The target is a DnaA N-terminal domain-containing protein from unclassified Acidobacteriota.

Target sequence: MPAAPLYAILNSEAGGAEPSNRAMTIWDQVLDALRPKMPAEDFRRWFGATAHASDSGDQITVWVPTESIRRHIVLHYGDAIDRALAALGRQNTLVRLIVGGGDEDDEEE

Starting binder sequence: SPLVRLSPEGVAIVKRLVRIYGYLMDDEAQAGELRRIGRDLLSAPHRSEAELRAHAQRLADFFERFRDYFLRKAQ

Predicted complex (target, then binder):
């Protein structure tokens, strides 16, 4: 059975809380800026499994699923990410990509 | 005296350098040092041209310290 009750509870209190109702991380905003600039298949492949980890103001940290995805983003999308951050008023913020271990990342317990 | 900042072009160069060479640096402590040097250079308001140059010198020193390492990794 899905865990939809917790998700629905967290989202049912959307009234009156504009920042929480629009609880988009800086990474969500960068992704929205990038999505129209590439084919949908490429966006899904390279960014579809990325996730915001933290934002200190000086640096944002992003989970990526594999080293191959991290390398591709660093080498091919670094400038596009920086341009998106500049457009969001975050031109002086560094981006750190860290490879996140999930249960699909070949871990064995 | 007035606060001193990198030009937009300088910001872009510093961000690119930290991104690429932070990725190439296998030792996480040294990659962290590079990111700290970059954050200090990008974010701190600087009281003078000399202070900005001192922060930029920390970055230059880091690249000189790891020059041979980065030359090998760029292959």
């Amino acid at each position: 059975m899905p865990a939809a009750p917790l998700y629905a509870i967290l989202n049912s209190e959307a009234g009156g809380a504009e920042p929480s109702n629009r609880a988009m991380t800086i990474w969500d905003q960068v992704l929205d800026a990038l999505r129209p600039k590439m084919p949908a298949e490429d966006f899904r492949r390279w960014f579809g499994a990325t996730a915001h980890a933290s934002d200190s103001g000086d640096q944002i940290t992003v989970w990526v699923p594999t080293e191959s995805i991290r390398r591709h983003i660093v080498l091919h999308y670094g400038d596009a990410i920086d341009r998106a951050l500049a457009a969001l008023g975050r031109q002086n913020t560094l981006v750190r990509l860290i490879v996140g271990g999930g249960d699909e990342d070949d871990e064995e317990e | 005296s007035p606060l001193v900042r990198l030009s937009p072009e300088g910001v872009a160069i510093v961000k690119r350098l930290v991104r690429i060479y932070g990725y190439l640096m296998d030792d996480e402590a040294q990659a962290g040092e590079l990111r700290r040097i970059g954050r200090d250079l990008l974010s701190a308001p600087h009281r003078s041209e000399a202070e900005l140059r001192a922060h930029a010198q920390r970055l230059a020193d880091f690249f000189e310290r790891f020059r041979d390492y980065f030359l090998r990794k760029a292959q």

All structures and binding outcomes described here are predictions from a model, and none has been measured.

The first variant makes the substitutions V11I, R16N, Y23R and S43A. In the starting binder, which serves as the baseline, V11 grazes target Q91 and N92, R16 forms a salt bridge with target D79, Y23 lies against target R70, R71 and V74, and S43 has no stable contact. The variant ranks far worse, and the model cannot place it reliably. Asparagine removes the charge that paired with D79, while the new arginine would face the target's own arginines. Either could contribute.

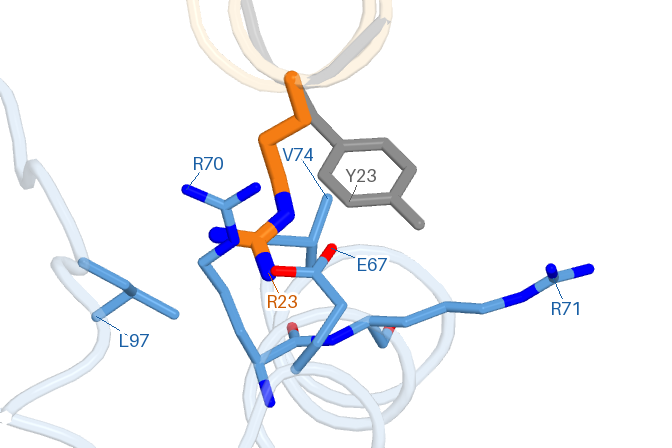
Binder Y23R overlaid on the baseline pose near target R70, R71 and V74, with the old side chain gray, the new one orange and target residues blue. The close-ups each come from a single predicted structure, whose polar contacts are dashed; some don't hold up in repeat predictions, and the text doesn't count them.

R16Y and R19K change neighboring arginines on binder helix 1. R16 pairs with target D79, while R19 bridges target D79 and D82, rests on G78 and hydrogen-bonds to the backbone of V74. By the model, this variant is much less likely to bind, and its pose is uncertain. Tyrosine is uncharged, and lysine offers fewer hydrogen-bond donors than arginine, so the acidic patch is probably less well matched.

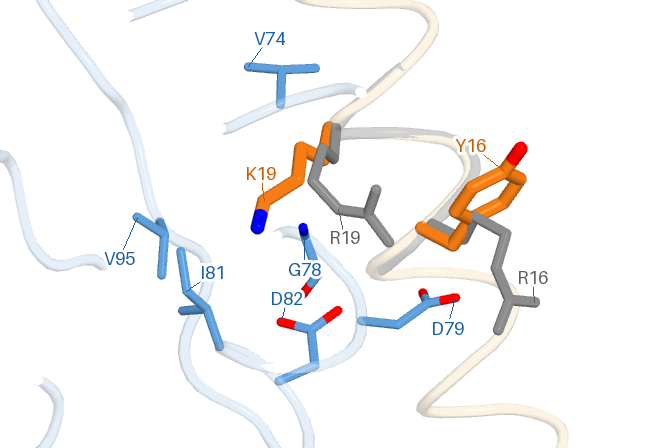
Binder R16Y and R19K overlaid on the baseline pose beside target V74, G78, D79 and D82.

M25L, in a binder loop, and F63L, in helix 3, replace residues with no lasting target contact. The ranking is essentially unchanged. Neither leucine engages the target, as might be expected of hydrophobic exchanges outside the interface, and the baseline stays.

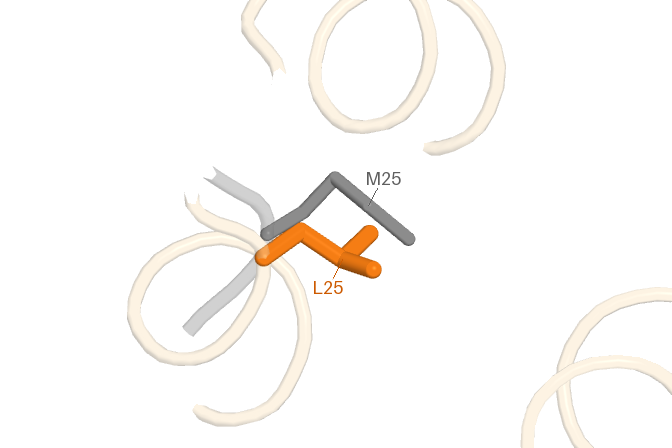
Binder M25L, with no target residue near enough to show.

S43A and A44G shorten side chains where binder helix 2 gives way to a loop. Neither original residue holds on to the target. The modelled interface is about as good as before. The replacements make no stable contacts either, suggesting that the serine hydroxyl is dispensable in this design. Neither substitution is kept.

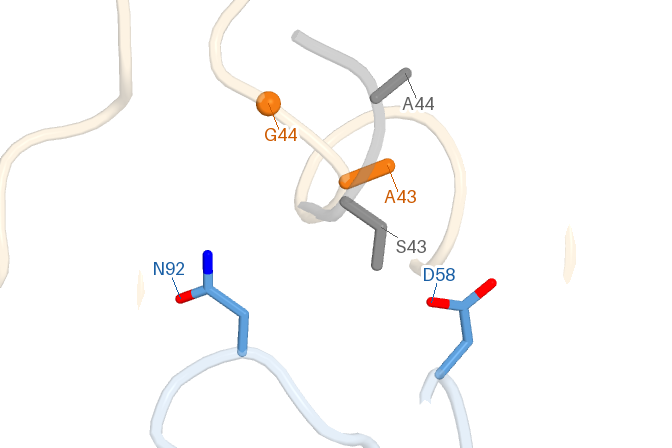
Binder S43A and A44G near target D58 and N92.

The next variant pairs R35F with Y69E. Binder R35, on helix 2, presses against target R96, bringing like charges together, while Y69 on helix 3 has no regular partner. The modelled interface improves, and both substitutions enter the baseline. F35 lies against target L94 and R96, whereas E69 stays out of contact. The ring probably relieves repulsion while covering nonpolar surface on the target's strand, although its effect is not separated from that of Y69E.

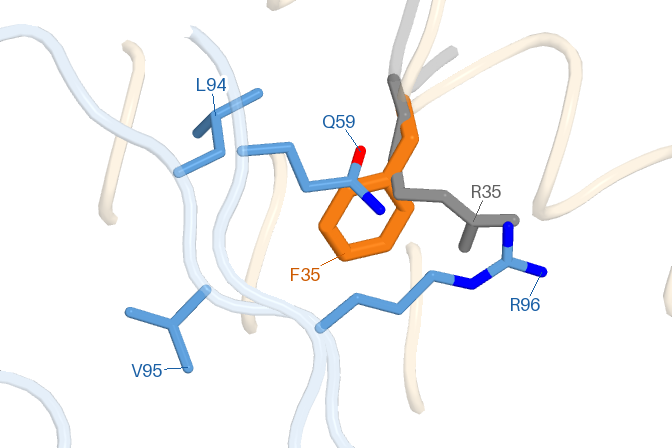
Binder R35F beside target L94, V95 and R96.

A31W and F35G redistribute bulk along binder helix 2, where A31 just reaches target R96 and F35 covers target L94 and R96. The result ranks much worse. W31 settles against R96, but G35 only skims target Q59 and L94. Binder V11 also loses target N92, K15 loses L94, and R39 loses its hydrogen bond to Q59. Tryptophan a turn away apparently cannot replace the missing ring, and glycine may loosen the helix.

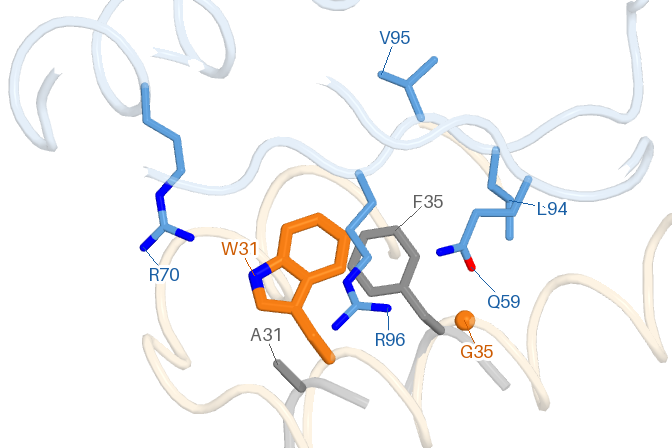
Binder A31W and F35G with target Q59, L94 and R96.

K15R, R16E, I20R and E28L are made together. Binder K15 forms a salt bridge with target D82, touches L94 and hydrogen-bonds to the backbone of Q91 and T93. Binder R16 pairs with target D79, I20 brushes target V74 and L75, and E28 pairs with target R96. The modelled interface deteriorates sharply, leaving no dependable pose. E16 would put an acid opposite an acid, and L28 cannot form a salt bridge. These plausible costs obscure whether arginine could serve at binder position 15 or 20.

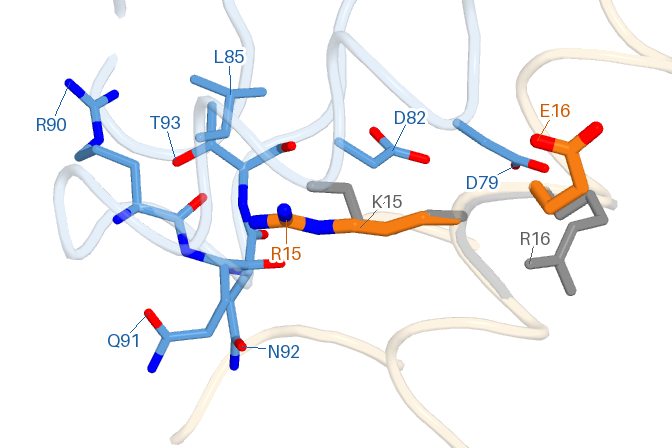
Binder K15R and R16E overlaid on the baseline pose near target D79, D82, Q91 and T93.

E28Q, F35M, G38E and L42F all fall on binder helix 2. E28 pairs with target R96, F35 covers target L94 and R96, and G38 sits lightly against L94. Binder L42 touches L94 too and makes a backbone hydrogen bond with target N92. The model finds this variant far less likely to bind and settles on no clear arrangement. A lost charge pair and crowding around L94, particularly where glycine left room, are possible causes.

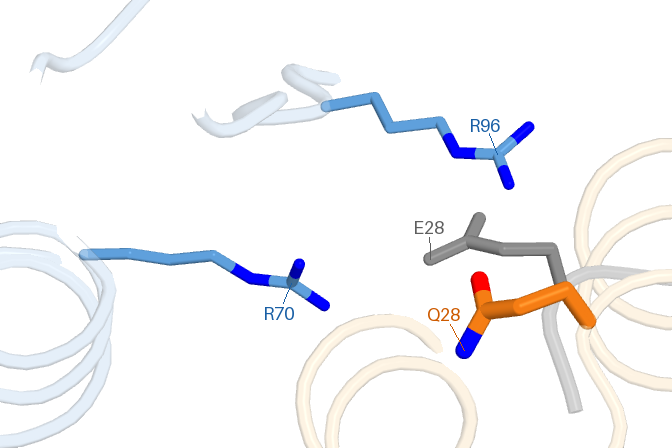
Binder E28Q overlaid on the baseline pose beside target R70 and R96.

V11E and R16K alter binder helix 1, where V11 rests on target N92 and R16 pairs with target D79. The variant ranks far below the baseline, with an unresolved pose. Retaining a positive charge at position 16 is not enough in this combination. Lysine may reach D79 less well, or glutamate may be poorly accommodated against the target's loop.

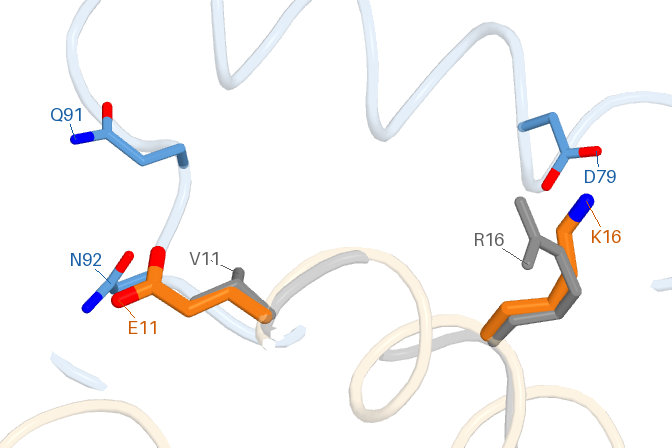
Binder V11E and R16K overlaid on the baseline pose near target D79, Q91 and N92.

L3P, in the binder's opening loop, and F66H, in helix 3, replace hydrophobic residues that make no persistent target contact. This variant is more likely to bind, by the model, and becomes the baseline. Neither new residue engages the target, so contacts do not explain the gain. An effect on the binder's own fold is possible.

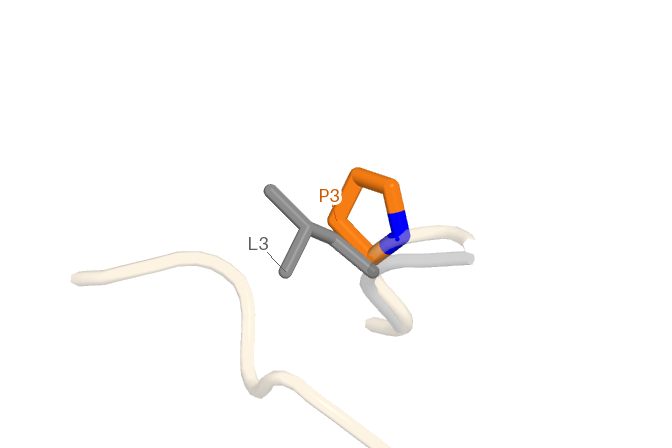
Binder L3P, with no target residue within drawing distance.

R19L is combined with L42I. Binder R19 bridges target D79 and D82, lies over V74 and G78, and hydrogen-bonds to the G78 backbone. Binder L42 meets target L94 and makes its backbone hydrogen bond with N92. The ranking is much worse, and the binder's placement is doubtful. Leucine at position 19 can form neither salt bridges nor side-chain hydrogen bonds, which makes it a likely source of the loss.

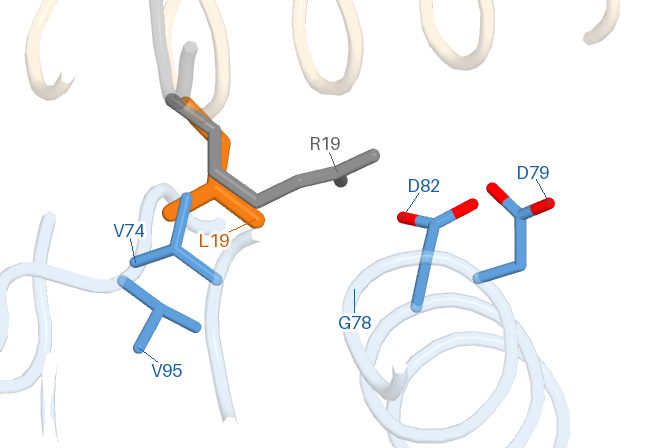
Binder R19L near target V74, G78, D79 and D82.

F35L and L42I change two binder residues that share target L94, with F35 also touching target R96 and L42 hydrogen-bonding through its backbone to target N92. The modelled interface deteriorates greatly. L35 contacts target Q59, L94 and R96, and I42 touches N92 and L94 but lacks the hydrogen bond. Binder V11 slips from N92, and R39 no longer lies against Q59. Shape seems to matter beyond hydrophobicity here. Because this variant keeps a defined pose with I42, it also strengthens the suspicion of R19L.

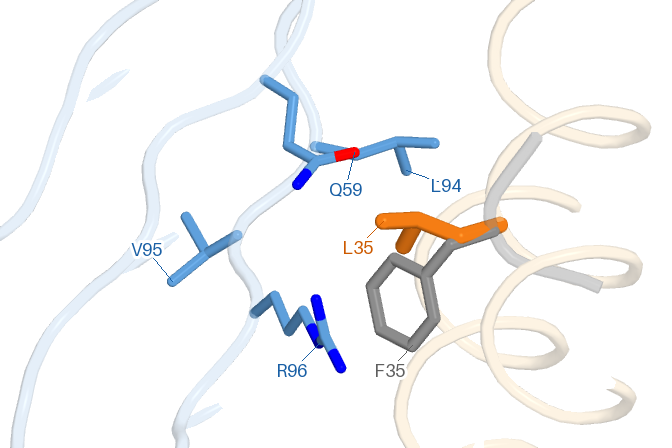
Binder F35L among target Q59, L94, V95 and R96.

V11T and S43T introduce threonines where binder V11 touches target N92 and S43, in the present baseline, touches target D58. The variant ranks worse. T11 only brushes target Q91 and N92, while T43 stays against D58. Binder K15 gains contact with target Q91 and Y23 with target R70, but R39 loses its close fit and hydrogen bond to target Q59. The binder may have shifted slightly at the expense of helix 2.

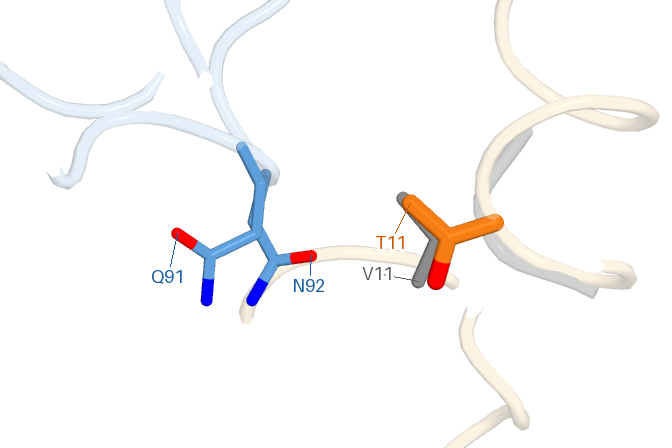
Binder V11T beside target Q91 and N92.

G32W accompanies S43T in the following variant. Binder G32 has only glancing contact with target R96, and S43 lies against target D58. By the model, binding becomes far less likely. W32 leans on R96 and T43 retains D58, yet binder R39 loses target L94 and Q59, hydrogen bond included. Both variants carrying S43T disturb R39, which casts suspicion on the threonine, and the bulky tryptophan may further displace the helix.

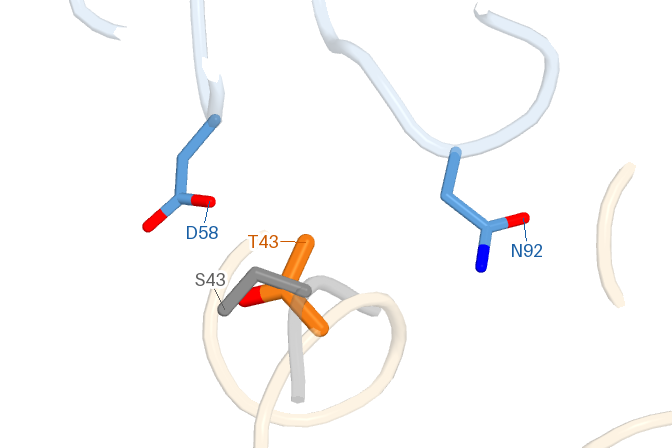
Binder S43T next to target D58 and N92.

Y23E and F35W act on different binder helices. Y23 hydrogen-bonds to target R71 and lies against R71 and V74, while F35 covers target L94 and R96. The modelled interface deteriorates markedly. E23 keeps V74 and forms a salt bridge with target R70, but also approaches the like charge of target E67. W35 touches target Q59, L94 and R96. Meanwhile binder V18 loses L94, and R19 and R39 lose their hydrogen bonds to target G78 and Q59, respectively. Repulsion and an oversized ring could each outweigh the new salt bridge.

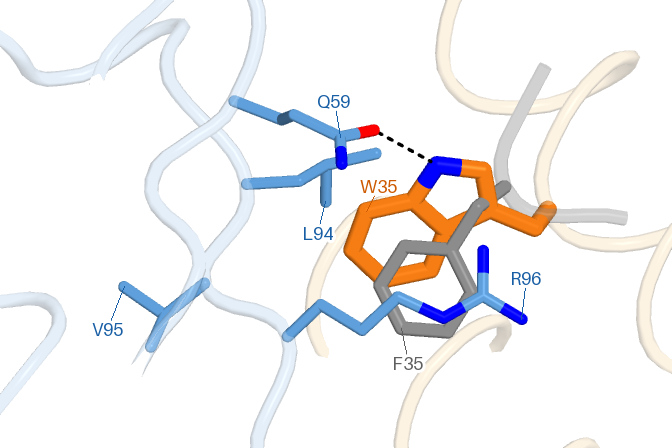
Binder F35W with target Q59, L94, V95 and R96.

Y21H, Q30D, D40E and H46F are spread over binder helix 1, helix 2 and the loop that follows, at positions without sustained target contact. The variant ranks better, and all four substitutions pass into the baseline. None of the new side chains gains a stable partner on the target, so the contacts leave the improvement unexplained, and no single substitution can be credited.

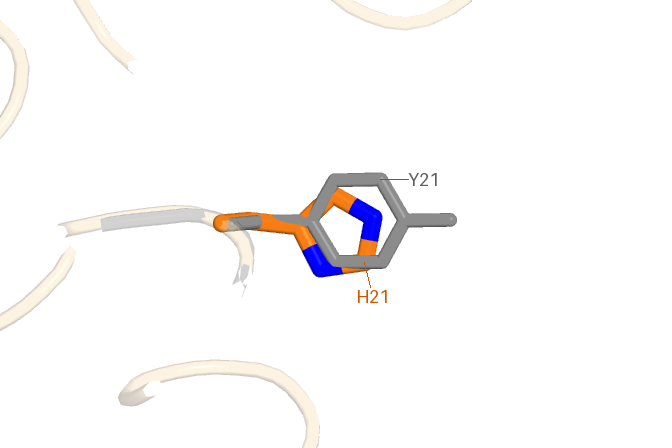
Binder Y21H, with no target residue close enough to appear.

R19K and R39N replace an arginine on each contacting helix. Binder R19 bridges target D79 and D82 and lies over V74 and G78. Binder R39 stretches across target D58, Q59 and L94, hydrogen-bonding to Q59. The model rates the variant much less likely to bind. K19 keeps the salt bridges and hydrogen-bonds to the G78 backbone, but loses V74. N39 retains D58 and the Q59 hydrogen bond without lying along Q59 or L94, and binder F35 picks up Q59. With the polar links preserved, lost surface coverage by the long arginines is a plausible explanation.

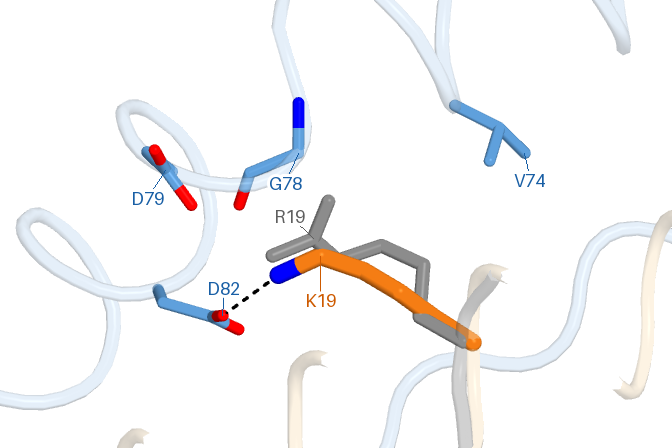
Binder R19K beside target V74, G78, D79 and D82.

V11T is next combined with F35M. Binder V11 rests on target N92, and F35 now spans target L94, V95 and R96. The variant ranks far worse. T11 again only grazes target Q91 and N92, while M35 touches target Q59, L94 and R96 but misses V95. The backbone hydrogen bonds linking binder E28 to R96 and binder L42 to N92 disappear. Flexible methionine may seat helix 2 less precisely than a flat ring, though V11T may share the blame.

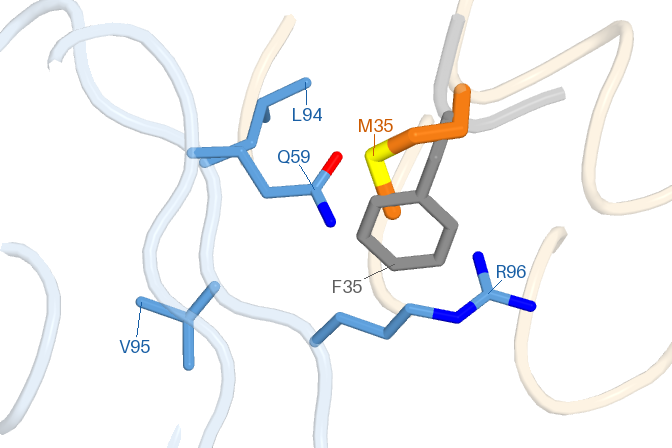
Binder F35M near target Q59, L94, V95 and R96.

F35R restores the binder's original arginine in place of the ring lying across target L94, V95 and R96, while L71R changes a helix 3 residue with no consistent contact. The modelled interface deteriorates substantially. Binder R35 again meets the like charge of target R96 and gives up L94 and V95, and binder E28 loses its backbone hydrogen bond with R96. The binder's new R71 does not engage the target. Mirroring the earlier gain with R35F, this supports the inference that phenylalanine suits the site better than arginine.

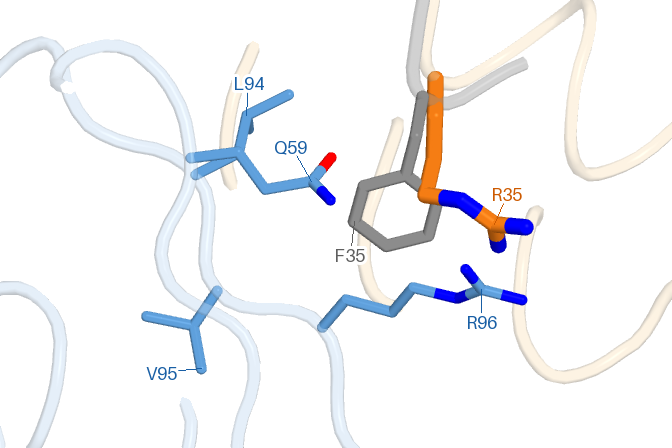
Binder F35R facing target L94, V95 and R96.

The best design overall carries L3P, Y21H, Q30D, R35F, D40E, H46F, F66H and Y69E. It ranks far better than the starting binder, and its interface is predicted with confidence. Among the substituted residues, only F35 makes stable contact with the target.

Final binder sequence: SPPVRLSPEGVAIVKRLVRIHGYLMDDEADAGELFRIGRELLSAPFRSEAELRAHAQRLADFFERHRDEFLRKAQ

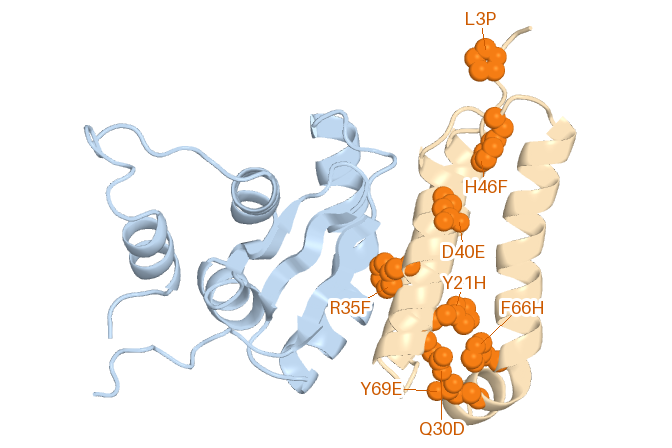
The final complex, with the target pale blue, the binder pale orange and side chains that differ from the start as orange spheres.

For this target, the predictions favor a binder that combines complementary charges with a close fit around target L94. On binder helix 1, they favor K15, R16 and R19 against target D79 and D82, with K15 also reaching the backbone of target Q91 and T93. Valines at binder positions 11 and 18 supply compact contacts with target N92 and L94, and Y23 offers a ring and a hydrogen bond to the surface formed by target R70, R71 and V74.

On binder helix 2, they favor acidic E28 opposite target R70 and R96, phenylalanine at position 35 across target L94, V95 and R96, the long R39 over target D58, Q59 and L94, and L42 beside target N92 and L94. Smaller, larger and positively charged alternatives to F35 all appear in poorer variants.

The predictions argue against placing like charges together, replacing the interface arginines at binder positions 16, 19 and 39, and adding bulk at positions 31, 32, 38 or 43. Because substitutions always came in groups, these preferences are inferences from patterns. Positions outside the interface remain worth varying, since some of the predicted gains arose there.